# Substitutions in a nanobody modelled against an Escherichia coli ParE-like toxin domain

## The starting design

The starting design was a 113-residue nanobody (VHH), modelled against a ParE-like toxin domain-containing protein from Escherichia coli. All structures and binding outcomes described here came from computation rather than experiment.

Target sequence: MNLTPELILPRHIPPARICARAREYLTAWAWGELRASCIQPHRRLVIRITPRWRLLSRDSGQRWHLMTHETYNTARRKK

Starting nanobody: QVQLVESGGGLVQPGRSLRLSCAASGYISSDAEMAWYRQAPGKQRELVASIISGFPPRYADSVKGRFTISRDNGKNTVYLQMNSLKPEDTAVYYCNVDLRRYWGQGTQVTVSS

Residues are numbered sequentially along each chain, without an antibody numbering scheme.

The nanobody lay across a helical face of the target and its N-terminal segment. On the helical face, CDR1 residue D31 rested on target A20, while CDR2 residues I52 and F55 covered target E24. Binder L47, S50 and R58 gathered around target W31, and D98 of CDR3 formed a salt bridge with target R23. At the N-terminal segment, binder L99 and R100 ran alongside target T4, P5 and E6, with framework residues Y37 and W103 also meeting T4.

Each design was built from, and compared with, the best sequence up to that point, called the parent sequence.

## I52L

In CDR2, I52 packed against target R23 and E24. With leucine in its place, the design ranked worse and was set aside. L52 still reached E24 but no longer R23, and binder D31 lost contact with target A20. The two side chains are equally large and hydrophobic, so the different branching probably altered how the loop sat.

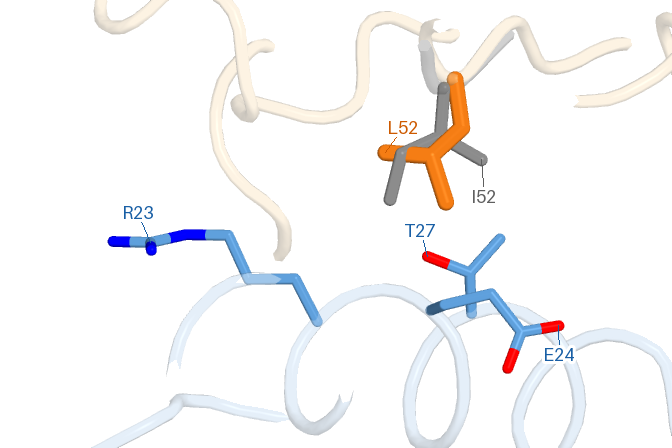
I52L beside target R23, E24 and T27, with the old side chain in gray, the new one in orange and target residues in blue. Each close-up shows one of several predicted models, with close polar atoms joined by dashes; only those that persist from model to model count as bonds in the text.

## A32S, I52A and R100G

This design altered all three CDRs. A32 only grazed target R23, I52 lay on R23 and E24, and R100 contacted target T4 and E6 while hydrogen bonding to the backbone of T4 and P5. It ranked far worse, and no reliable complex emerged. Trimming two contacting side chains may have removed too much support, although no single substitution could be blamed.

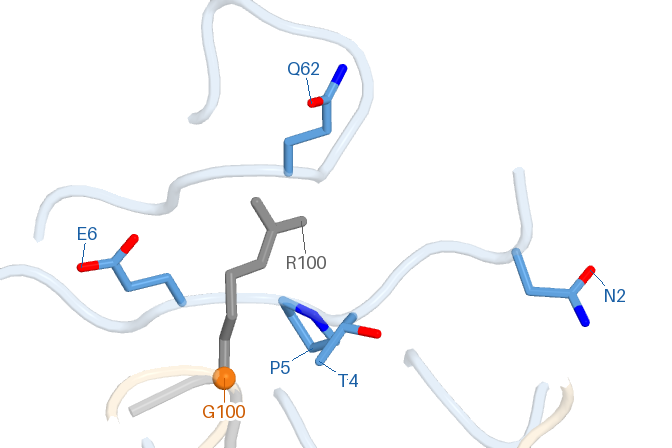
R100G with target N2, T4, P5, E6 and Q62.

## F55E

The aromatic ring of F55, in CDR2, rested on target E24. Replacing it with glutamate was predicted to diminish binding sharply, leaving the nanobody without a well-defined placement. In this parent sequence, losing the ring while bringing a negative charge toward E24 was a plausible cause, though it did not establish a general rule for the position.

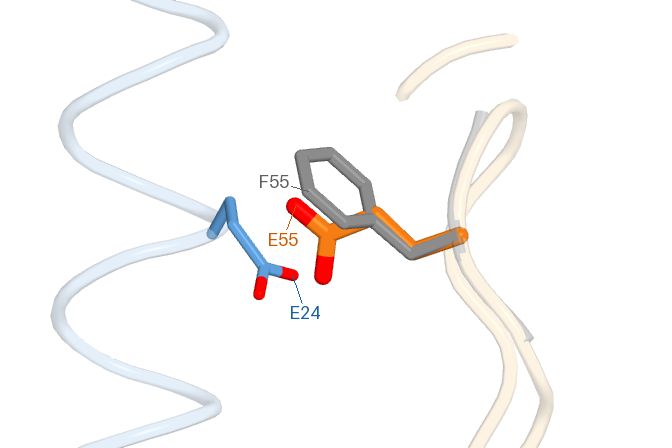
F55E, overlaid on the parent's pose, beside target E24.

## S50I, R58W and L99M

Two substitutions fell in CDR2, where S50 hydrogen bonded to target W31 and R58 touched A28 and W31 while forming salt bridges with target E24 and E33. The third replaced L99, which packed on target P5 and L26. The design ranked far worse and could not be placed with confidence. Isoleucine lacks serine's hydroxyl and tryptophan lacks arginine's charge, so lost polar contacts may have contributed, but the three effects were inseparable.

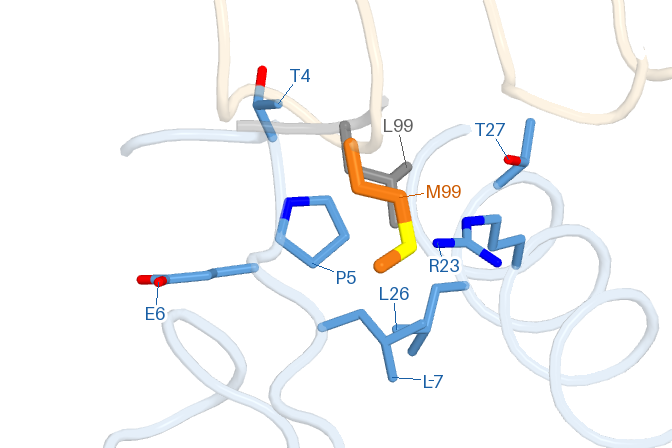
L99M, overlaid on the parent's pose, with target residues including P5, R23 and L26.

## L99Q

Here L99, the CDR3 residue lying against target P5 and L26, alone became glutamine. The design was predicted to bind far worse, with no dependable pose. An amide is probably a poor partner for these two nonpolar side chains, which suggested that the site needed hydrophobic packing. The starting design remained the parent sequence.

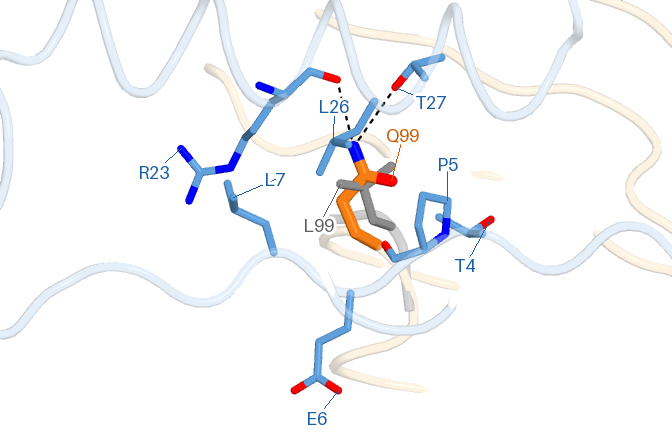
L99Q among target residues including P5, L7 and L26.

## G54L, F55E and R100N

In CDR2, G54 had no persistent target contact and F55 covered target E24. In CDR3, R100 lay along target T4, P5 and E6. Together, the three substitutions ranked better and were carried forward as the new parent sequence.

N100 kept the packing on T4 and E6 and the main-chain hydrogen bond with P5, but lost the bond to the T4 backbone. L54 made no lasting contact, and E55 packed on E24 despite their shared charge. Binder S53 gained a hydrogen bond to E24, while R58 left target A28. A subtle resettling of CDR2 might explain the gain, but the contacts did not settle the matter. F55E, so costly alone, was accommodated in this combination.

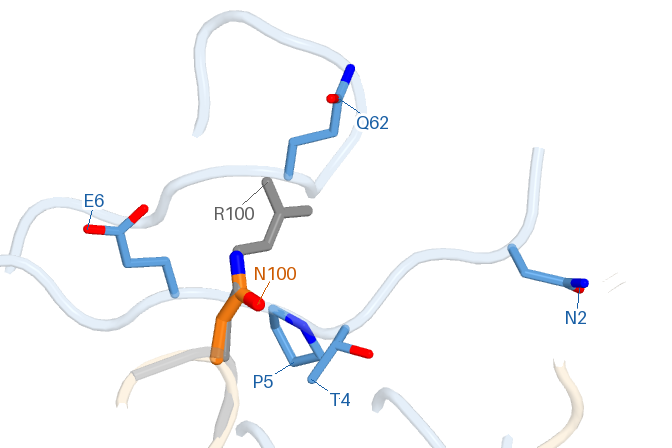
R100N with target N2, T4, P5, E6 and Q62.

## A32S, I52A and E55F

A32 of CDR1 skimmed target R23, I52 now packed on R23, E24 and T27, and E55 sat close to the like-charged E24. This set, which returned phenylalanine to position 55, ranked far worse and gave no trustworthy arrangement of the two chains. Both designs containing I52A had now fared poorly, possibly through lost packing, but both also carried A32S and a third substitution.

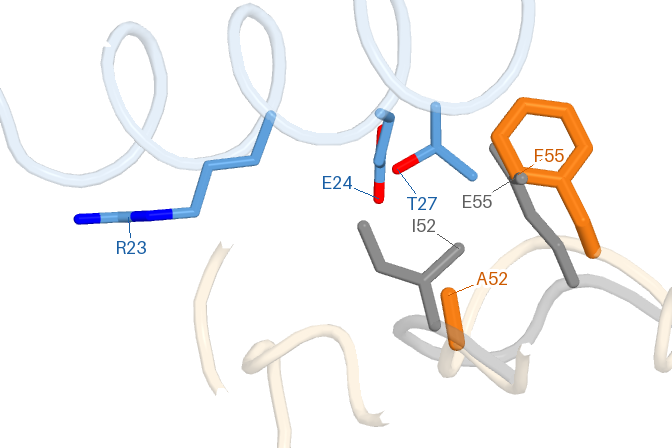
I52A and E55F near target R23, E24 and T27.

## D31Q and A32D

These CDR1 neighbours faced the helical surface, with D31 on target A20 and A32 at the fringe of R23. The pair was predicted to diminish binding greatly, and the model of the complex became too uncertain to interpret. Placing an acid near R23 might have seemed attractive, but it brought no net benefit alongside D31Q.

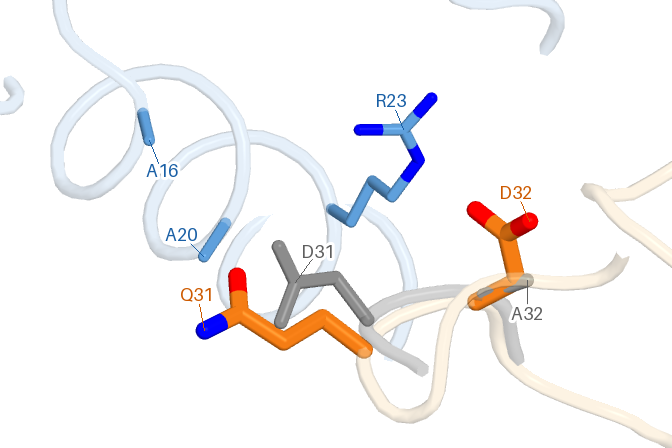
D31Q and A32D, overlaid on the parent's pose, with target A16, A20 and R23.

## L99V and N100H

In CDR3, L99 contacted target P5 and L26, while N100 packed on T4 and E6 and paired its backbone with that of P5. With valine and histidine here, the design ranked far worse and lacked a credible pose. Valine may have been too short to reach both partners, or histidine may have fitted poorly against the N-terminal segment.

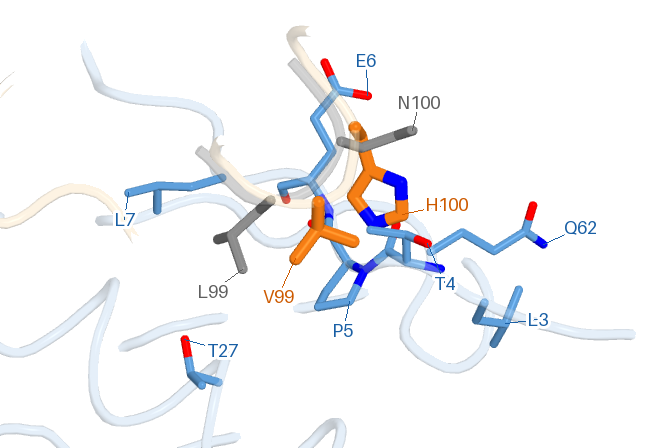
L99V and N100H, overlaid on the parent's pose, with target residues including T4, P5 and E6.

## D31I

Binder D31, whose packing partner was target A20, was changed to isoleucine. This substitution was predicted to boost binding, and it entered the parent sequence. I31 kept A20 and added target C19 and R23. A branched hydrocarbon probably suited this patch better than a carboxylate, since alanine, cysteine and the aliphatic stem of arginine all offer nonpolar surface.

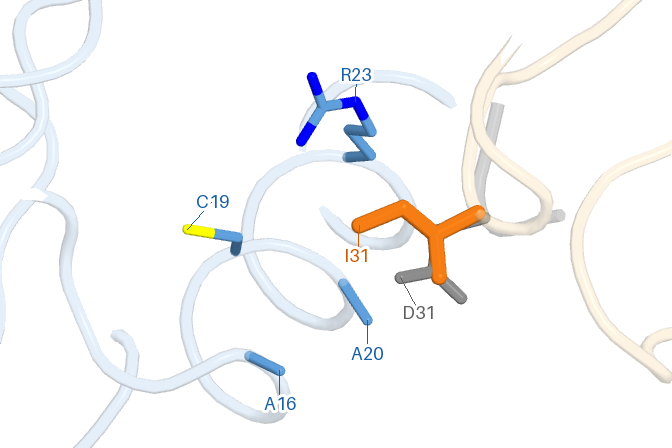
D31I with target A16, C19, A20 and R23.

## A32S

A32, in marginal contact with target R23, was next replaced by serine on its own. The design ranked about the same, so the parent sequence was retained. S32 was just as peripheral, and its hydroxyl apparently found no useful partner. This made A32S a less likely cause of the earlier losses, although those had arisen in different backgrounds.

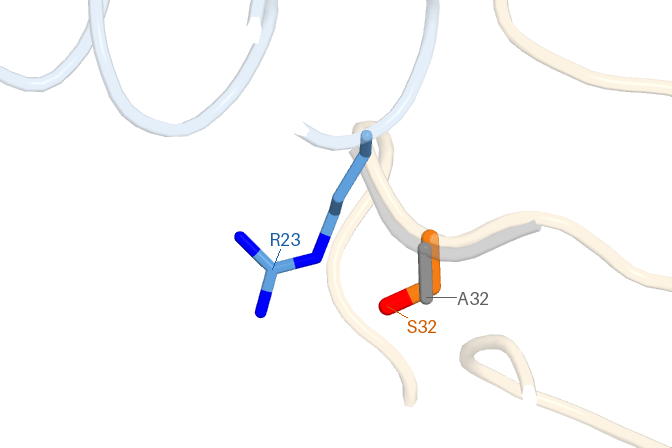
A32S beside target R23.

## E33I and I52G

Binder E33, in CDR1, only brushed target T27, whereas I52 packed on target R23, E24 and T27. The double substitution ranked better and became the parent sequence.

I33 now packed on R23, and G52 retained only a faint contact with E24. Binder L54 gained packing on target A20 and R21, S53 exchanged its earlier hydrogen bond to E24 for a backbone one, and E55 no longer sat close to that residue's charge. One interpretation was that I33 took over the covering of R23 while glycine let CDR2 settle against the helix. Neither substitution was tested alone.

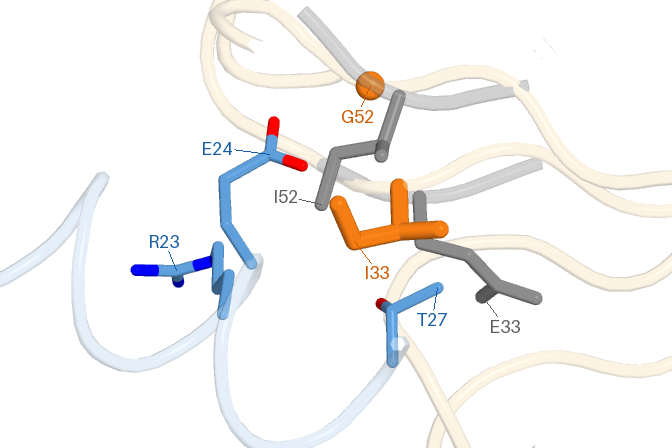
E33I and I52G with target R23, E24 and T27.

## A32S, D98I and N100S

A32 remained at the edge of target R23, D98 formed a salt bridge with it, and N100 lay along target T4, P5 and E6. Changing all three was predicted to diminish binding severely.

S32 had no consistent contact, I98 barely reached target T27, and S100 barely reached P5. Binder I31 lost C19, A20 and R23. New contacts appeared, from binder I33 to T27, R101 to E6 and the L99 backbone to that of target L7, but they did not compensate. The nanobody seemed to have shifted, probably because it had lost the salt bridge, the packing at position 100, or both.

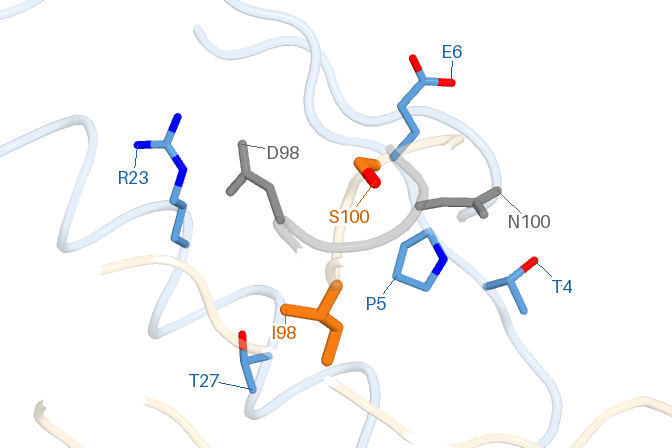
D98I and N100S with target T4, P5, E6, R23 and T27.

## I33V and G52N

Binder I33 rested on target R23, and G52 scarcely touched E24. With valine and asparagine at these positions, the design ranked far worse. V33 still packed on R23, while N52 made only glancing contacts with E24 and T27. Binder S53 and L54 both lost backbone hydrogen bonds to E24, and L54 left target R21. Restoring a side chain at 52 may have disturbed the CDR2 conformation, although a contribution from I33V could not be excluded.

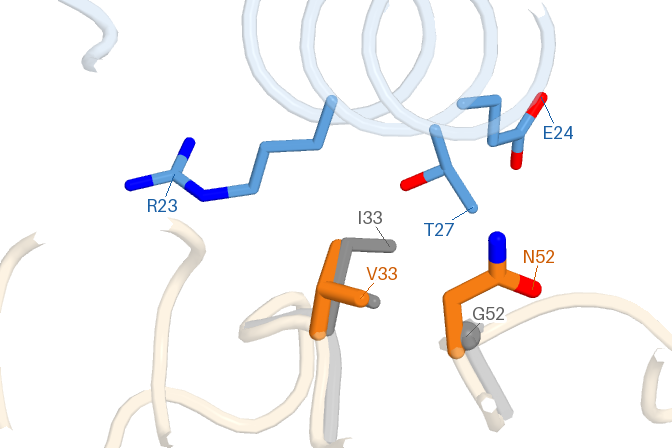
I33V and G52N near target R23, E24 and T27.

## A32W, R58A and N100T

A32 made little contact beyond grazing target R23. R58 packed on target A28 and W31 and formed a salt bridge with target E33, while N100 adjoined T4, P5 and E6. The design was predicted to bind far worse, and its position on the target was unresolved. Alanine could supply neither the reach nor the charge of R58, but the bulky tryptophan or the branched threonine could equally have been responsible.

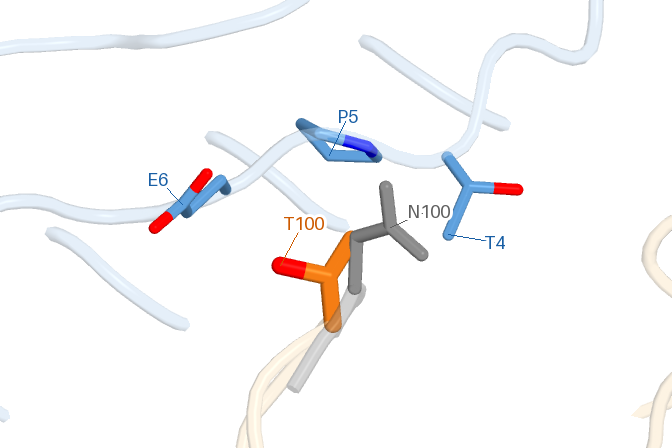
N100T with target T4, P5 and E6.

## S53E

S53 of CDR2 made a backbone hydrogen bond to target E24. Glutamate at this position ranked worse and was not kept. E53 had no stable contact, and binder E55 lost a salt bridge with target R21 and came close to E24 again. Packing of binder L54 on R21 and of A60 on target W31 also disappeared. A larger, negatively charged residue near E24 probably displaced the loop.

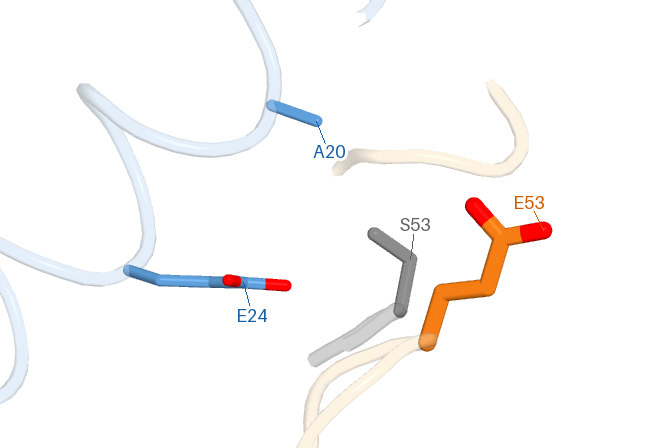
S53E with target A20 and E24.

## D98Q

D98 of CDR3, the salt-bridge partner of target R23, was replaced by glutamine. This single substitution was predicted to diminish binding drastically, and no convincing complex was obtained. Glutamine is polar, but it is uncharged and longer than aspartate, so the result suggested that the charge pairing helped to position the nanobody.

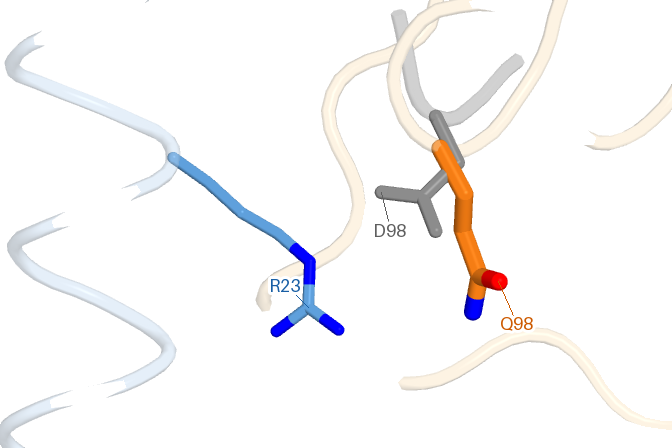
D98Q beside target R23.

## L54P, R58H and N100D

L54 now packed on target A20, R21 and E24, with a backbone hydrogen bond to E24. R58 spanned target A28, W31 and E33, and N100 lay against T4, P5 and E6. The combination ranked far worse, without a reliable binding mode. Each substitution offered a possible cause: proline constrains the backbone and lacks an amide hydrogen, histidine is shorter than arginine and mostly neutral, and aspartate would bring a negative charge toward target E6.

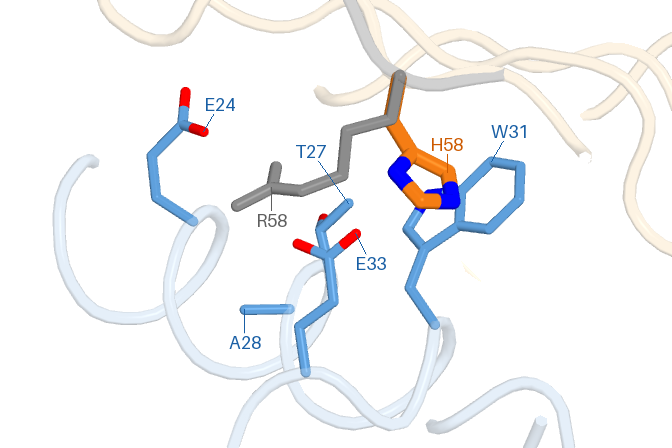
R58H, overlaid on the parent's pose, with target residues including A28, W31 and E33.

## A32L and D98H

Both positions faced target R23, which A32 touched lightly and D98 engaged through a salt bridge. The design was predicted to bind far worse, and its pose could not be established. As in the other designs that replaced D98, the loss of negative charge was a likely cause, though leucine at 32 may have added to it.

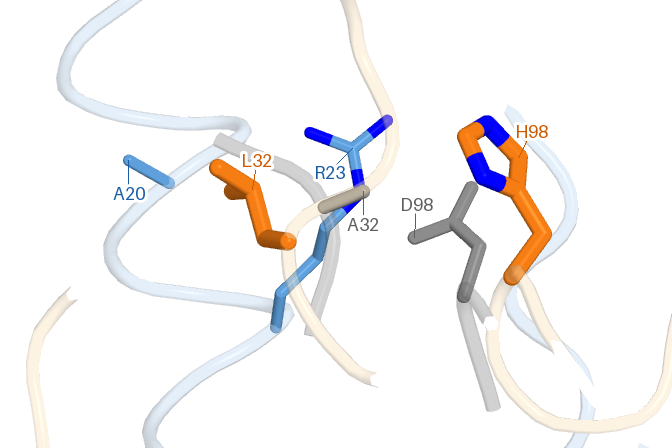
A32L and D98H with target A20 and R23.

## The best design

The best design was the parent sequence established by E33I and I52G. It carried D31I, E33I, I52G, G54L, F55E and R100N, ranked far better than the starting design, and had a confidently predicted interface.

Final nanobody: QVQLVESGGGLVQPGRSLRLSCAASGYISSIAIMAWYRQAPGKQRELVASIGSLEPPRYADSVKGRFTISRDNGKNTVYLQMNSLKPEDTAVYYCNVDLNRYWGQGTQVTVSS

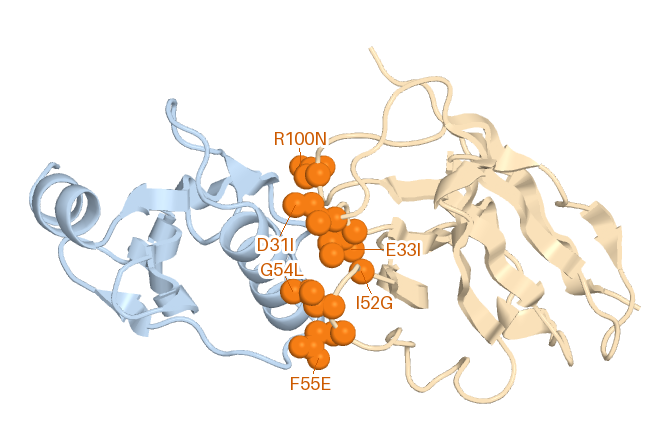
The final complex, with the target in pale blue, the binder in pale orange and side chains that differ from the start as orange spheres.

## What the target wants from a binder

On the helical face, the predictions favored both nonpolar cover and an opposite charge for target R23. Binder I31 packed on C19, A20 and R23, I33 added to that cover, and D98 supplied the salt bridge. Single substitutions supported isoleucine at 31 and aspartate at 98. Position 32 accepted alanine or serine, while larger residues appeared only in poorly ranked combinations.

Around target R21 and E24, the favored CDR2 had glycine at 52 alongside I33, serine at 53, leucine at 54, and glutamate at 55 paired with R21. These preferences depended on context, as F55E showed, and were mostly established in combination. Target W31 was held by binder L47, S50, R58 and A60, with R58 also pairing with target E33, although none of these was varied alone.

At the N-terminal segment, the predictions favored leucine at 99 against target P5 and L26, and asparagine at 100 packing on T4 and E6 with a backbone bond to P5. Framework Y37 and W103, which were never varied, flanked T4. The clearest changes to avoid, on the computed evidence, were removing the charge at 98, making 99 polar and placing glutamate at 53.